User: What is the target, and where does the binder sit?

Target: MLGPLALQPGQTVALVRGHPLELTPKEALLLEQLLRARGASCRKSELLHACADGRRVVGEDALRAQMRNLRQKLTAAGCDPNLIETVYGHGCRLHASATD

Starting binder: SKKLKRILKLIYKLAKKYAKEIKKKFDADEADVGISLGKDHVSVSFFLYFKKKNFYMIFVLSIPLEKILNEKQVKITMEEIYQYIVKNIEKHLQ

Predicted structure:
Amino acid sequence: MLGPLALQPGQTVALVRGHPLELTPKEALLLEQLLRARGASCRKSELLHACADGRRVVGEDALRAQMRNLRQKLTAAGCDPNLIETVYGHGCRLHASATD
Amino acid sequence: SKKLKRILKLIYKLAKKYAKEIKKKFDADEADVGISLGKDHVSVSFFLYFKKKNFYMIFVLSIPLEKILNEKQVKITMEEIYQYIVKNIEKHLQ
């Protein structure tokens, strides 16, 4: 069983099954955006905006690298490798969105 | 298959029931659920937000198909999932 993953808004330390996982500021902002969406897809533009934190930091190639790094850290900490899912043509989401 | 669709509906129904119970028990502001079917498992997700404590918590729980062959097994498995979630929330809020 995978989880829990917990994060306080504005923090750079997530908890994976109670164990701390250090994130860079950009990684933490991306994870927070995905968590706020509660399984809904986050568009690429929304993810770029979330990383900005008051300044333009990230082009599309940099966003892809940040997402890759975030995935690697979460997987190494024990999360499902598919936890962050690419939704082709739209963006990314946390796995298993709400269904009707 | 028709049987699998019925099992998935029951899992989702129980997940939604437990999300409501979690929301009440822990005074959560948001408790959403999701379900997806994999090759050899079903994934159930709980998305929780606690405004007063200011944190997000997500559980992604993979259930092997051999643990959900019938409604009795589904109910047992989902109760175990519920207890696991409750225990972890209590530990975190402690």

Advisor: The target is a Synechococcales protein of the transcriptional regulatory, C-terminal family, possibly just one domain. Its site spans an exposed strand around Leu5 and Leu7, a helix end bearing Leu35 and Arg36, the Arg38 loop, and the tail from Leu94 onward. The 94-residue binder pairs its third strand with the target's exposed one. All structures and binding effects here are computational predictions, not measurements.

User: Is the binder's Ile58Leu variant worth pursuing for binding?

Advisor: Yes, it is predicted to bind better and becomes the reference for further comparisons. This third-strand residue keeps its backbone hydrogen bond to target Leu5 and its packing against Leu5 and Leu35, but loses Leu94. The contacts don't explain the gain; leucine's shape may simply suit this hydrophobic patch.

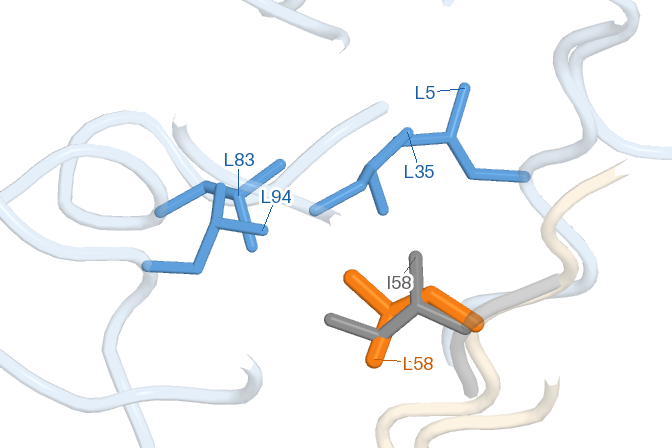
Ile58Leu near target Leu5, Leu35, Leu83 and Leu94, with the old side chain gray, the new orange and target residues blue. Throughout, dashed lines are the polar contacts of just the one model drawn; only those that persist from model to model count as bonds in the text.

User: Characterise the effect of Gly34Leu with Phe47Ile.

Advisor: Unfavourable: predicted binding suffers. In the first strand, Leu34 reaches target Gly39 and His95, where glycine only grazed the tail. In the second, Phe47 lay against target Arg38, Gly39 and Leu94, while isoleucine retains only Arg38. Losing the ring may matter, though the substitutions aren't separated.

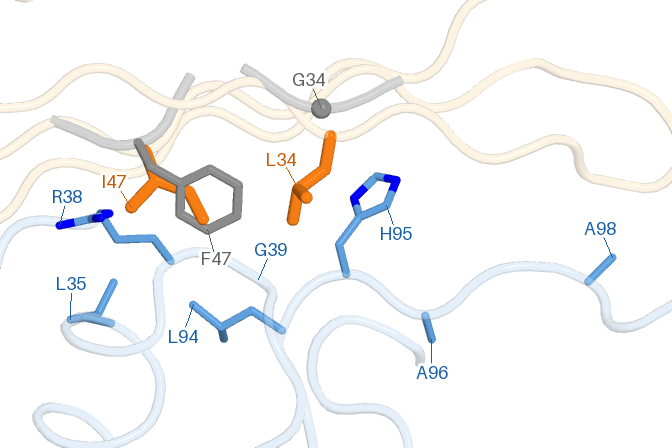
Gly34Leu and Phe47Ile near target Arg38, Gly39, Leu94 and His95.

User: Is Phe47Trp with Asn54Met worth synthesizing for tighter binding?

Advisor: No, it is predicted to bind worse. Tryptophan keeps phenylalanine's partners and adds target Ala96, while Met54, in the third strand, loosens asparagine's packing on target Pro9. Either substitution could be responsible.

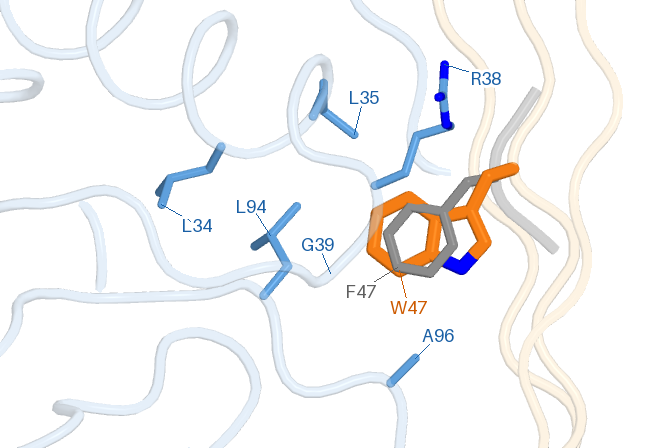
Phe47Trp near target Arg38, Gly39, Leu94 and Ala96.

User: Hypothetically, would Phe47Gln alone make binding worse or better?

Advisor: Worse, in the prediction. Glutamine hydrogen-bonds to the backbone of target Leu35 but gives up the ring's packing, and binder Leu58 loses Leu35. A polar bond seems a poor exchange for a flat, nonpolar surface here.

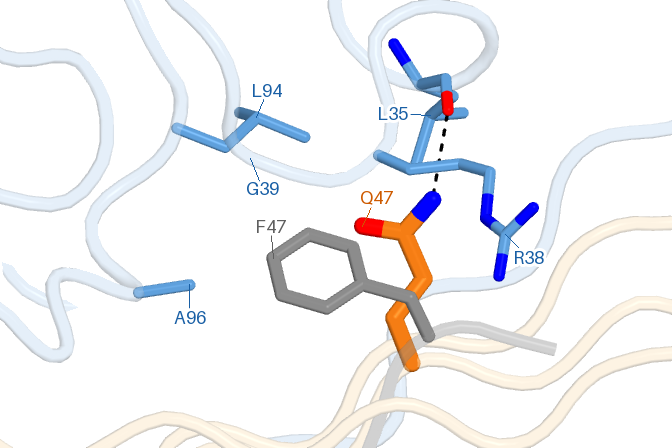
Phe47Gln near target Leu35, Arg38, Gly39 and Leu94.

User: Is Ile35Trp worth pursuing?

Advisor: Not for binding, which is computed to be about unchanged, so the reference stays. This first-strand position swaps a backbone hydrogen bond with target Ala98 for packing against it, perhaps an even trade.

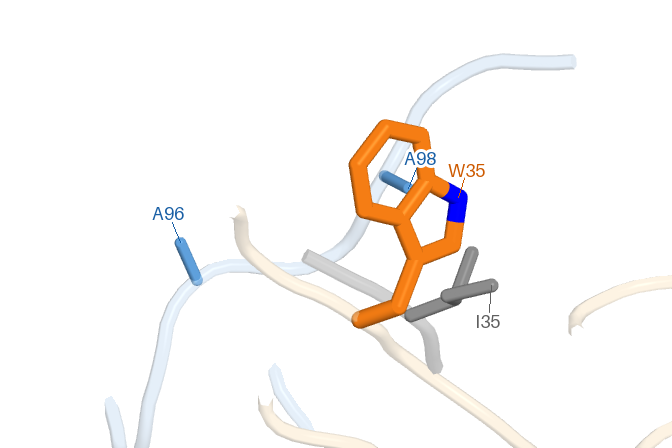
Ile35Trp near target Ala96 and Ala98.

User: How would you characterise Asp32His with Phe59Tyr?

Advisor: Unfavourable: modelled binding weakens. First-strand Asp32 forms a salt bridge with target Arg38, whereas histidine only packs against Arg38 and Asp100. Third-strand Tyr59 keeps phenylalanine's contact with target Pro4, but binder Tyr84 loses its hydrogen bond to the backbone of target Gly3. The missing charge pair is a plausible cause, though not an isolated one.

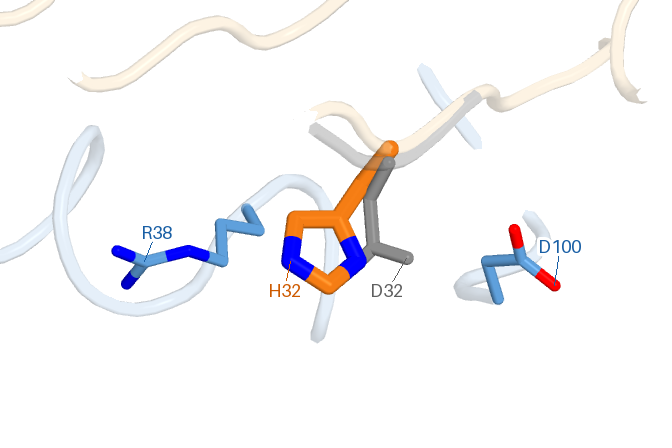
Asp32His near target Arg38 and Asp100.

User: Would Tyr12Asn be worth making for tighter binding?

Advisor: Probably not; predicted binding looks unchanged. Tyr12, in the first helix, rests on target Asp100, while asparagine finds no lasting partner. That contact with the tip of the tail appears dispensable.

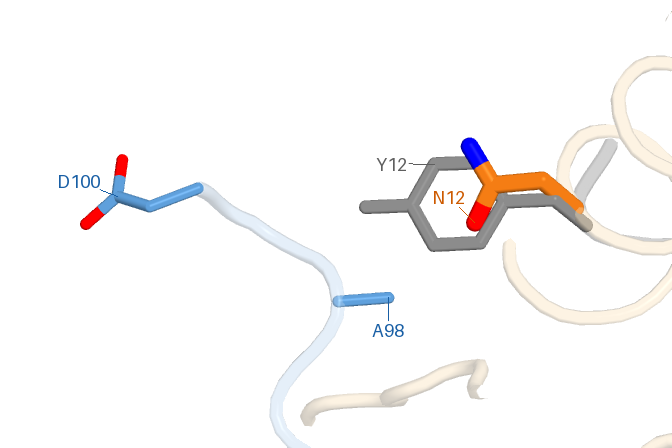
Tyr12Asn near target Ala98 and Asp100.

User: Would Gly34Leu with Phe47Gln make binding worse or better?

Advisor: Worse, as modelled. Leu34 packs on target His95, and Gln47 touches Arg38 and hydrogen-bonds to the Gly39 backbone. Position 47 loses target Leu94, however, and binder Leu58 again loses target Leu35. The added leucine does not appear to make up for the missing ring.

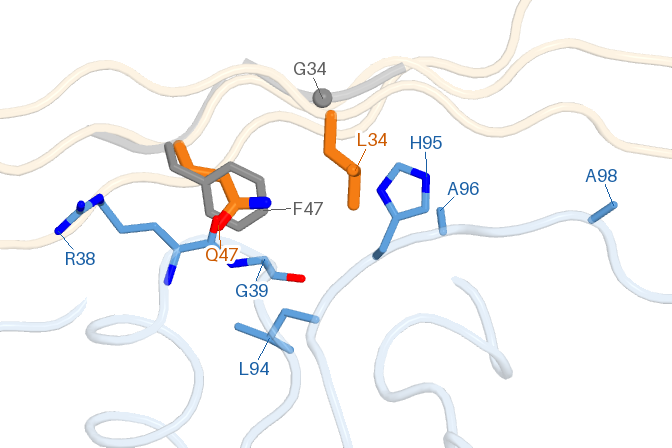
Gly34Leu and Phe47Gln near target Arg38, Gly39, Leu94 and His95.

User: Is Phe47Leu with Phe59Met worth pursuing?

Advisor: No, it is predicted to bind far worse. Both aromatic rings go, one from target Arg38, Gly39 and Leu94, the other from Pro4. No reliable complex emerges, so the new contacts are unknown.

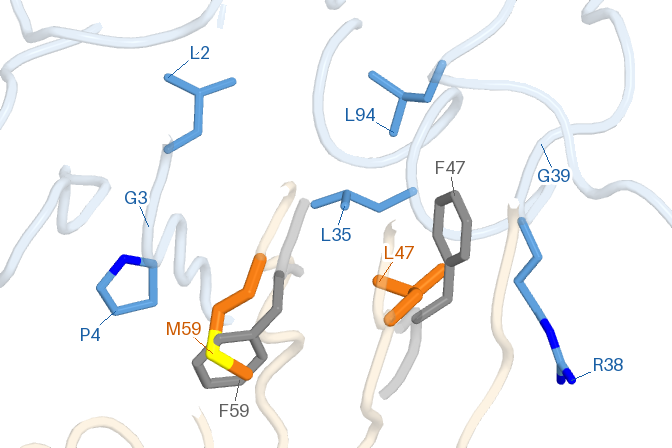
Phe47Leu and Phe59Met near target Pro4, Arg38, Gly39 and Leu94.

User: Characterise Gly34Val with Tyr56Lys.

Advisor: Strongly unfavourable: predicted binding falls sharply, and the binder's placement is uncertain. Third-strand Tyr56 pairs backbones with target Leu7, packs on Pro9, Leu35 and Arg36, and hydrogen-bonds to Arg36. Lysine would replace that ring with a positive charge near arginine, though valine could also crowd the space glycine leaves.

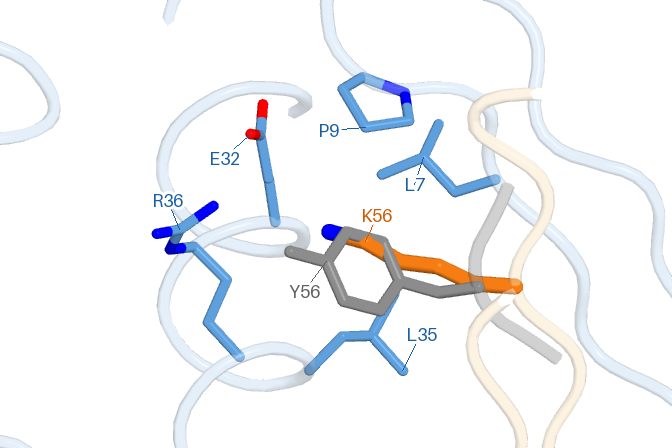
Tyr56Lys, overlaid on the reference's pose, near target Leu7, Pro9, Leu35 and Arg36.

User: For tighter binding, is Phe47Asp with Asn54Leu worth synthesizing?

Advisor: No, it is expected to bind far worse. Asp47 touches target Arg38 and hydrogen-bonds to His95 but loses Gly39 and Leu94, while Leu54 only brushes Gln8 and Pro9. Binder Glu30 also loses its salt bridge to target Arg38. Another acid may disturb the existing charge pairing, although both substitutions could contribute.

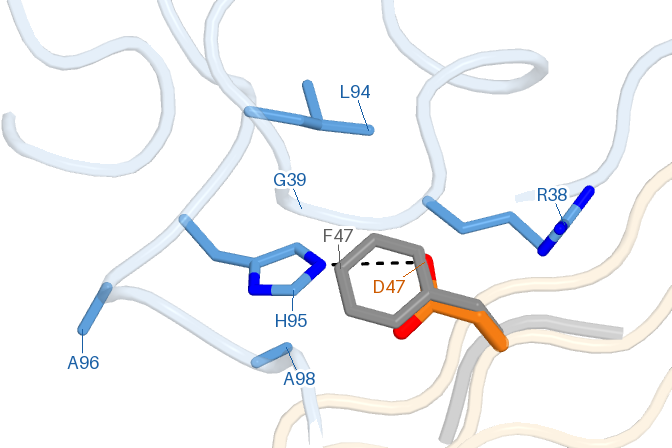
Phe47Asp near target Arg38, Gly39, Leu94 and His95.

User: Hypothetically, would Leu58His hurt binding or help it?

Advisor: It is predicted to hurt. Histidine preserves the backbone bond to target Leu5 and touches Leu35 and Leu94, but no longer packs on Leu5. A polar ring probably sits poorly among these leucines.

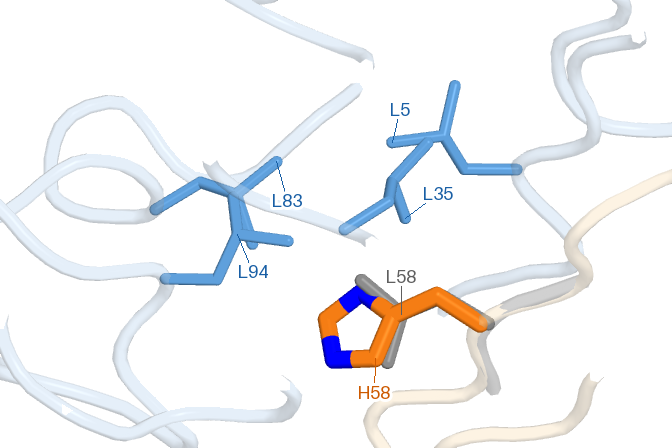
Leu58His near target Leu5, Leu35, Leu83 and Leu94.

User: Is Phe47Leu with Asn54Val worth pursuing?

Advisor: No, computed binding is far worse. The variant removes both the ring beside target Arg38 and the asparagine on Pro9. With no dependable binding arrangement to inspect, the cause stays unclear.

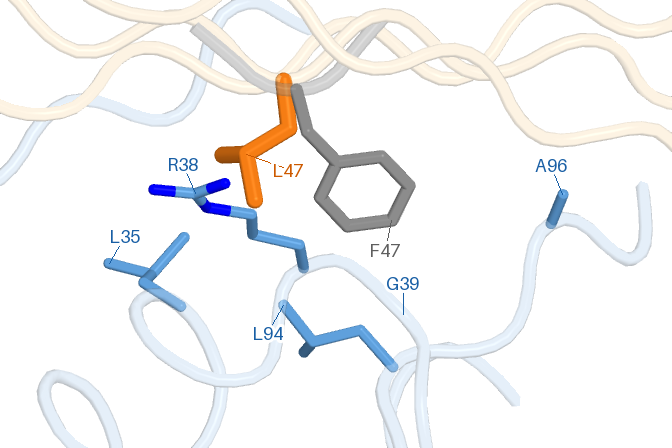
Phe47Leu near target Arg38, Gly39 and Leu94.

User: How does Phe47Val with Phe59Leu affect binding?

Advisor: Very unfavourably: predicted binding drops steeply, again without a trustworthy complex. Smaller aliphatic side chains may fail to cover the target's Arg38 loop and Pro4 as the rings do, but their separate effects are unknown.

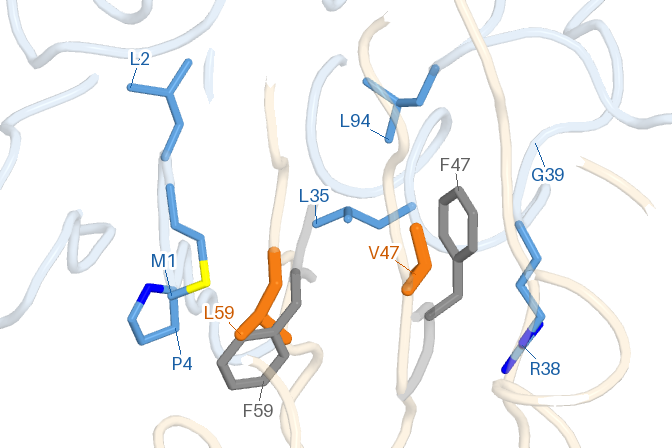
Phe47Val and Phe59Leu near target Pro4, Arg38, Gly39 and Leu94.

User: Is His41Lys with Ser45Leu worth making for tighter binding?

Advisor: Yes, likely: predicted binding improves, and this becomes the reference. Both lie in the second strand. Lys41 just reaches target Asp80, where histidine had no stable partner, and Leu45 extends serine's packing on target Ala96 to His95. Binder Ser36 also gains packing on His95 and a hydrogen bond to the Ala96 backbone. Fuller coverage of the tail and complementary charge may both help.

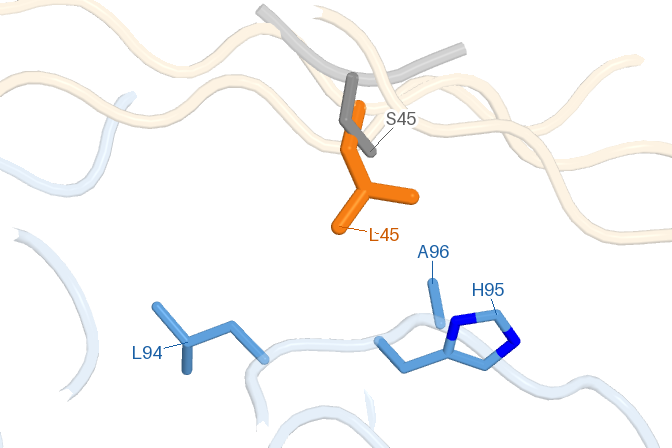
Ser45Leu near target Leu94, His95 and Ala96.

User: Would Phe55Met with Ile81Ser make binding worse or better?

Advisor: Far better, by prediction, so both carry into the new reference. Third-strand Phe55 only skims target Leu7, Gln8 and Pro9, whereas methionine packs on Ala6 and Gln8. In the second helix, Ser81 gives up isoleucine's packing on target Met1 and lightly touches Leu2. Binder Lys53 gains a backbone hydrogen bond to target Gln8, while binder Tyr84 and His92 gain packing on Gly3 and Pro4, respectively. The pair may let the target's strand settle closer, but neither substitution earns the credit alone.

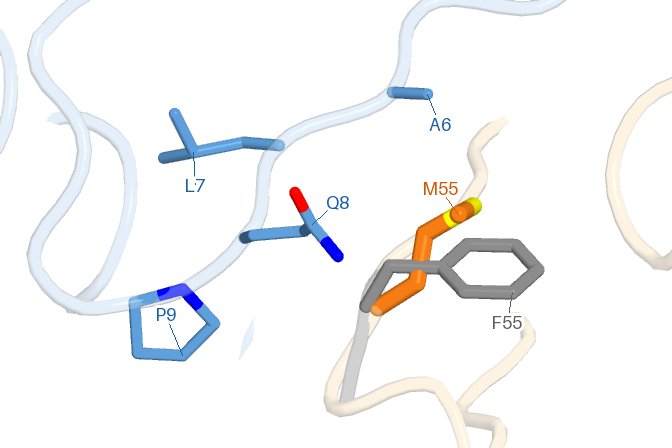
Phe55Met near target Ala6, Leu7, Gln8 and Pro9.

User: Is Leu58Val worth pursuing?

Advisor: No, it is predicted to bind worse. Valine keeps the backbone bond to target Leu5 but loses leucine's packing on Leu5, Leu35 and Leu83. It seems too short to reach them.

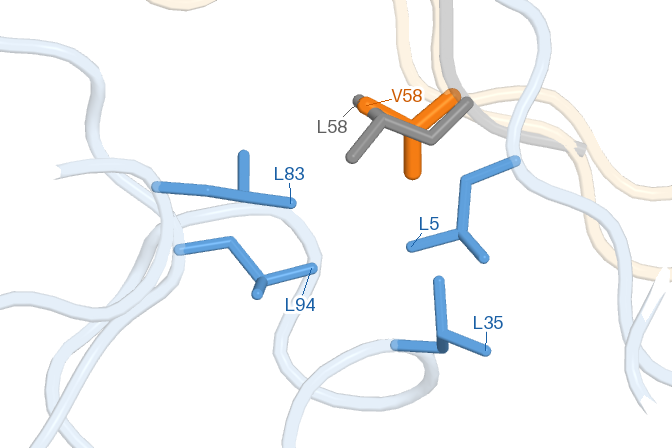
Leu58Val near target Leu5, Leu35, Leu83 and Leu94.

User: Which design comes out best overall?

Advisor: The one carrying His41Lys, Ser45Leu, Phe55Met, Leu58 in place of Ile58, and Ile81Ser. It is predicted to bind far better than the start, with a confidently modelled interface.

Final binder: SKKLKRILKLIYKLAKKYAKEIKKKFDADEADVGISLGKDKVSVLFFLYFKKKNMYMLFVLSIPLEKILNEKQVKITMEESYQYIVKNIEKHLQ

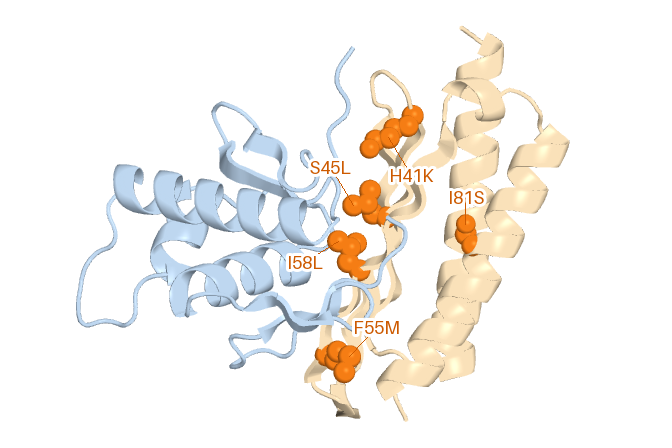
The final complex, with the target pale blue, the binder pale orange and side chains that differ from the start as orange spheres.

User: What does this target want from a binder?

Advisor: The predictions favour a strand whose backbone, at binder positions 56, 58 and 60, pairs with target Leu7, Leu5 and Leu2. At 58 they prefer leucine to isoleucine, shorter valine or polar histidine. They also favour Phe47 against target Arg38, Gly39 and Leu94: every variant replacing it fares worse, though only glutamine is examined alone.

On evidence from paired substitutions, they favour keeping aromatic Tyr56 and Phe59, Asn54 on target Pro9, small Gly34, and acidic Asp32, which joins Glu30 at target Arg38. The preferred additions also come in pairs: flexible Met55 with small Ser81, and hydrophobic Leu45 with Lys41, which forms a salt bridge to target Asp80 in the final model.

The changes tried at binder positions 12 and 35 make little predicted difference. What the predictions discourage most consistently is giving up hydrophobic packing at 47 and 58, even in return for a new hydrogen bond at 47.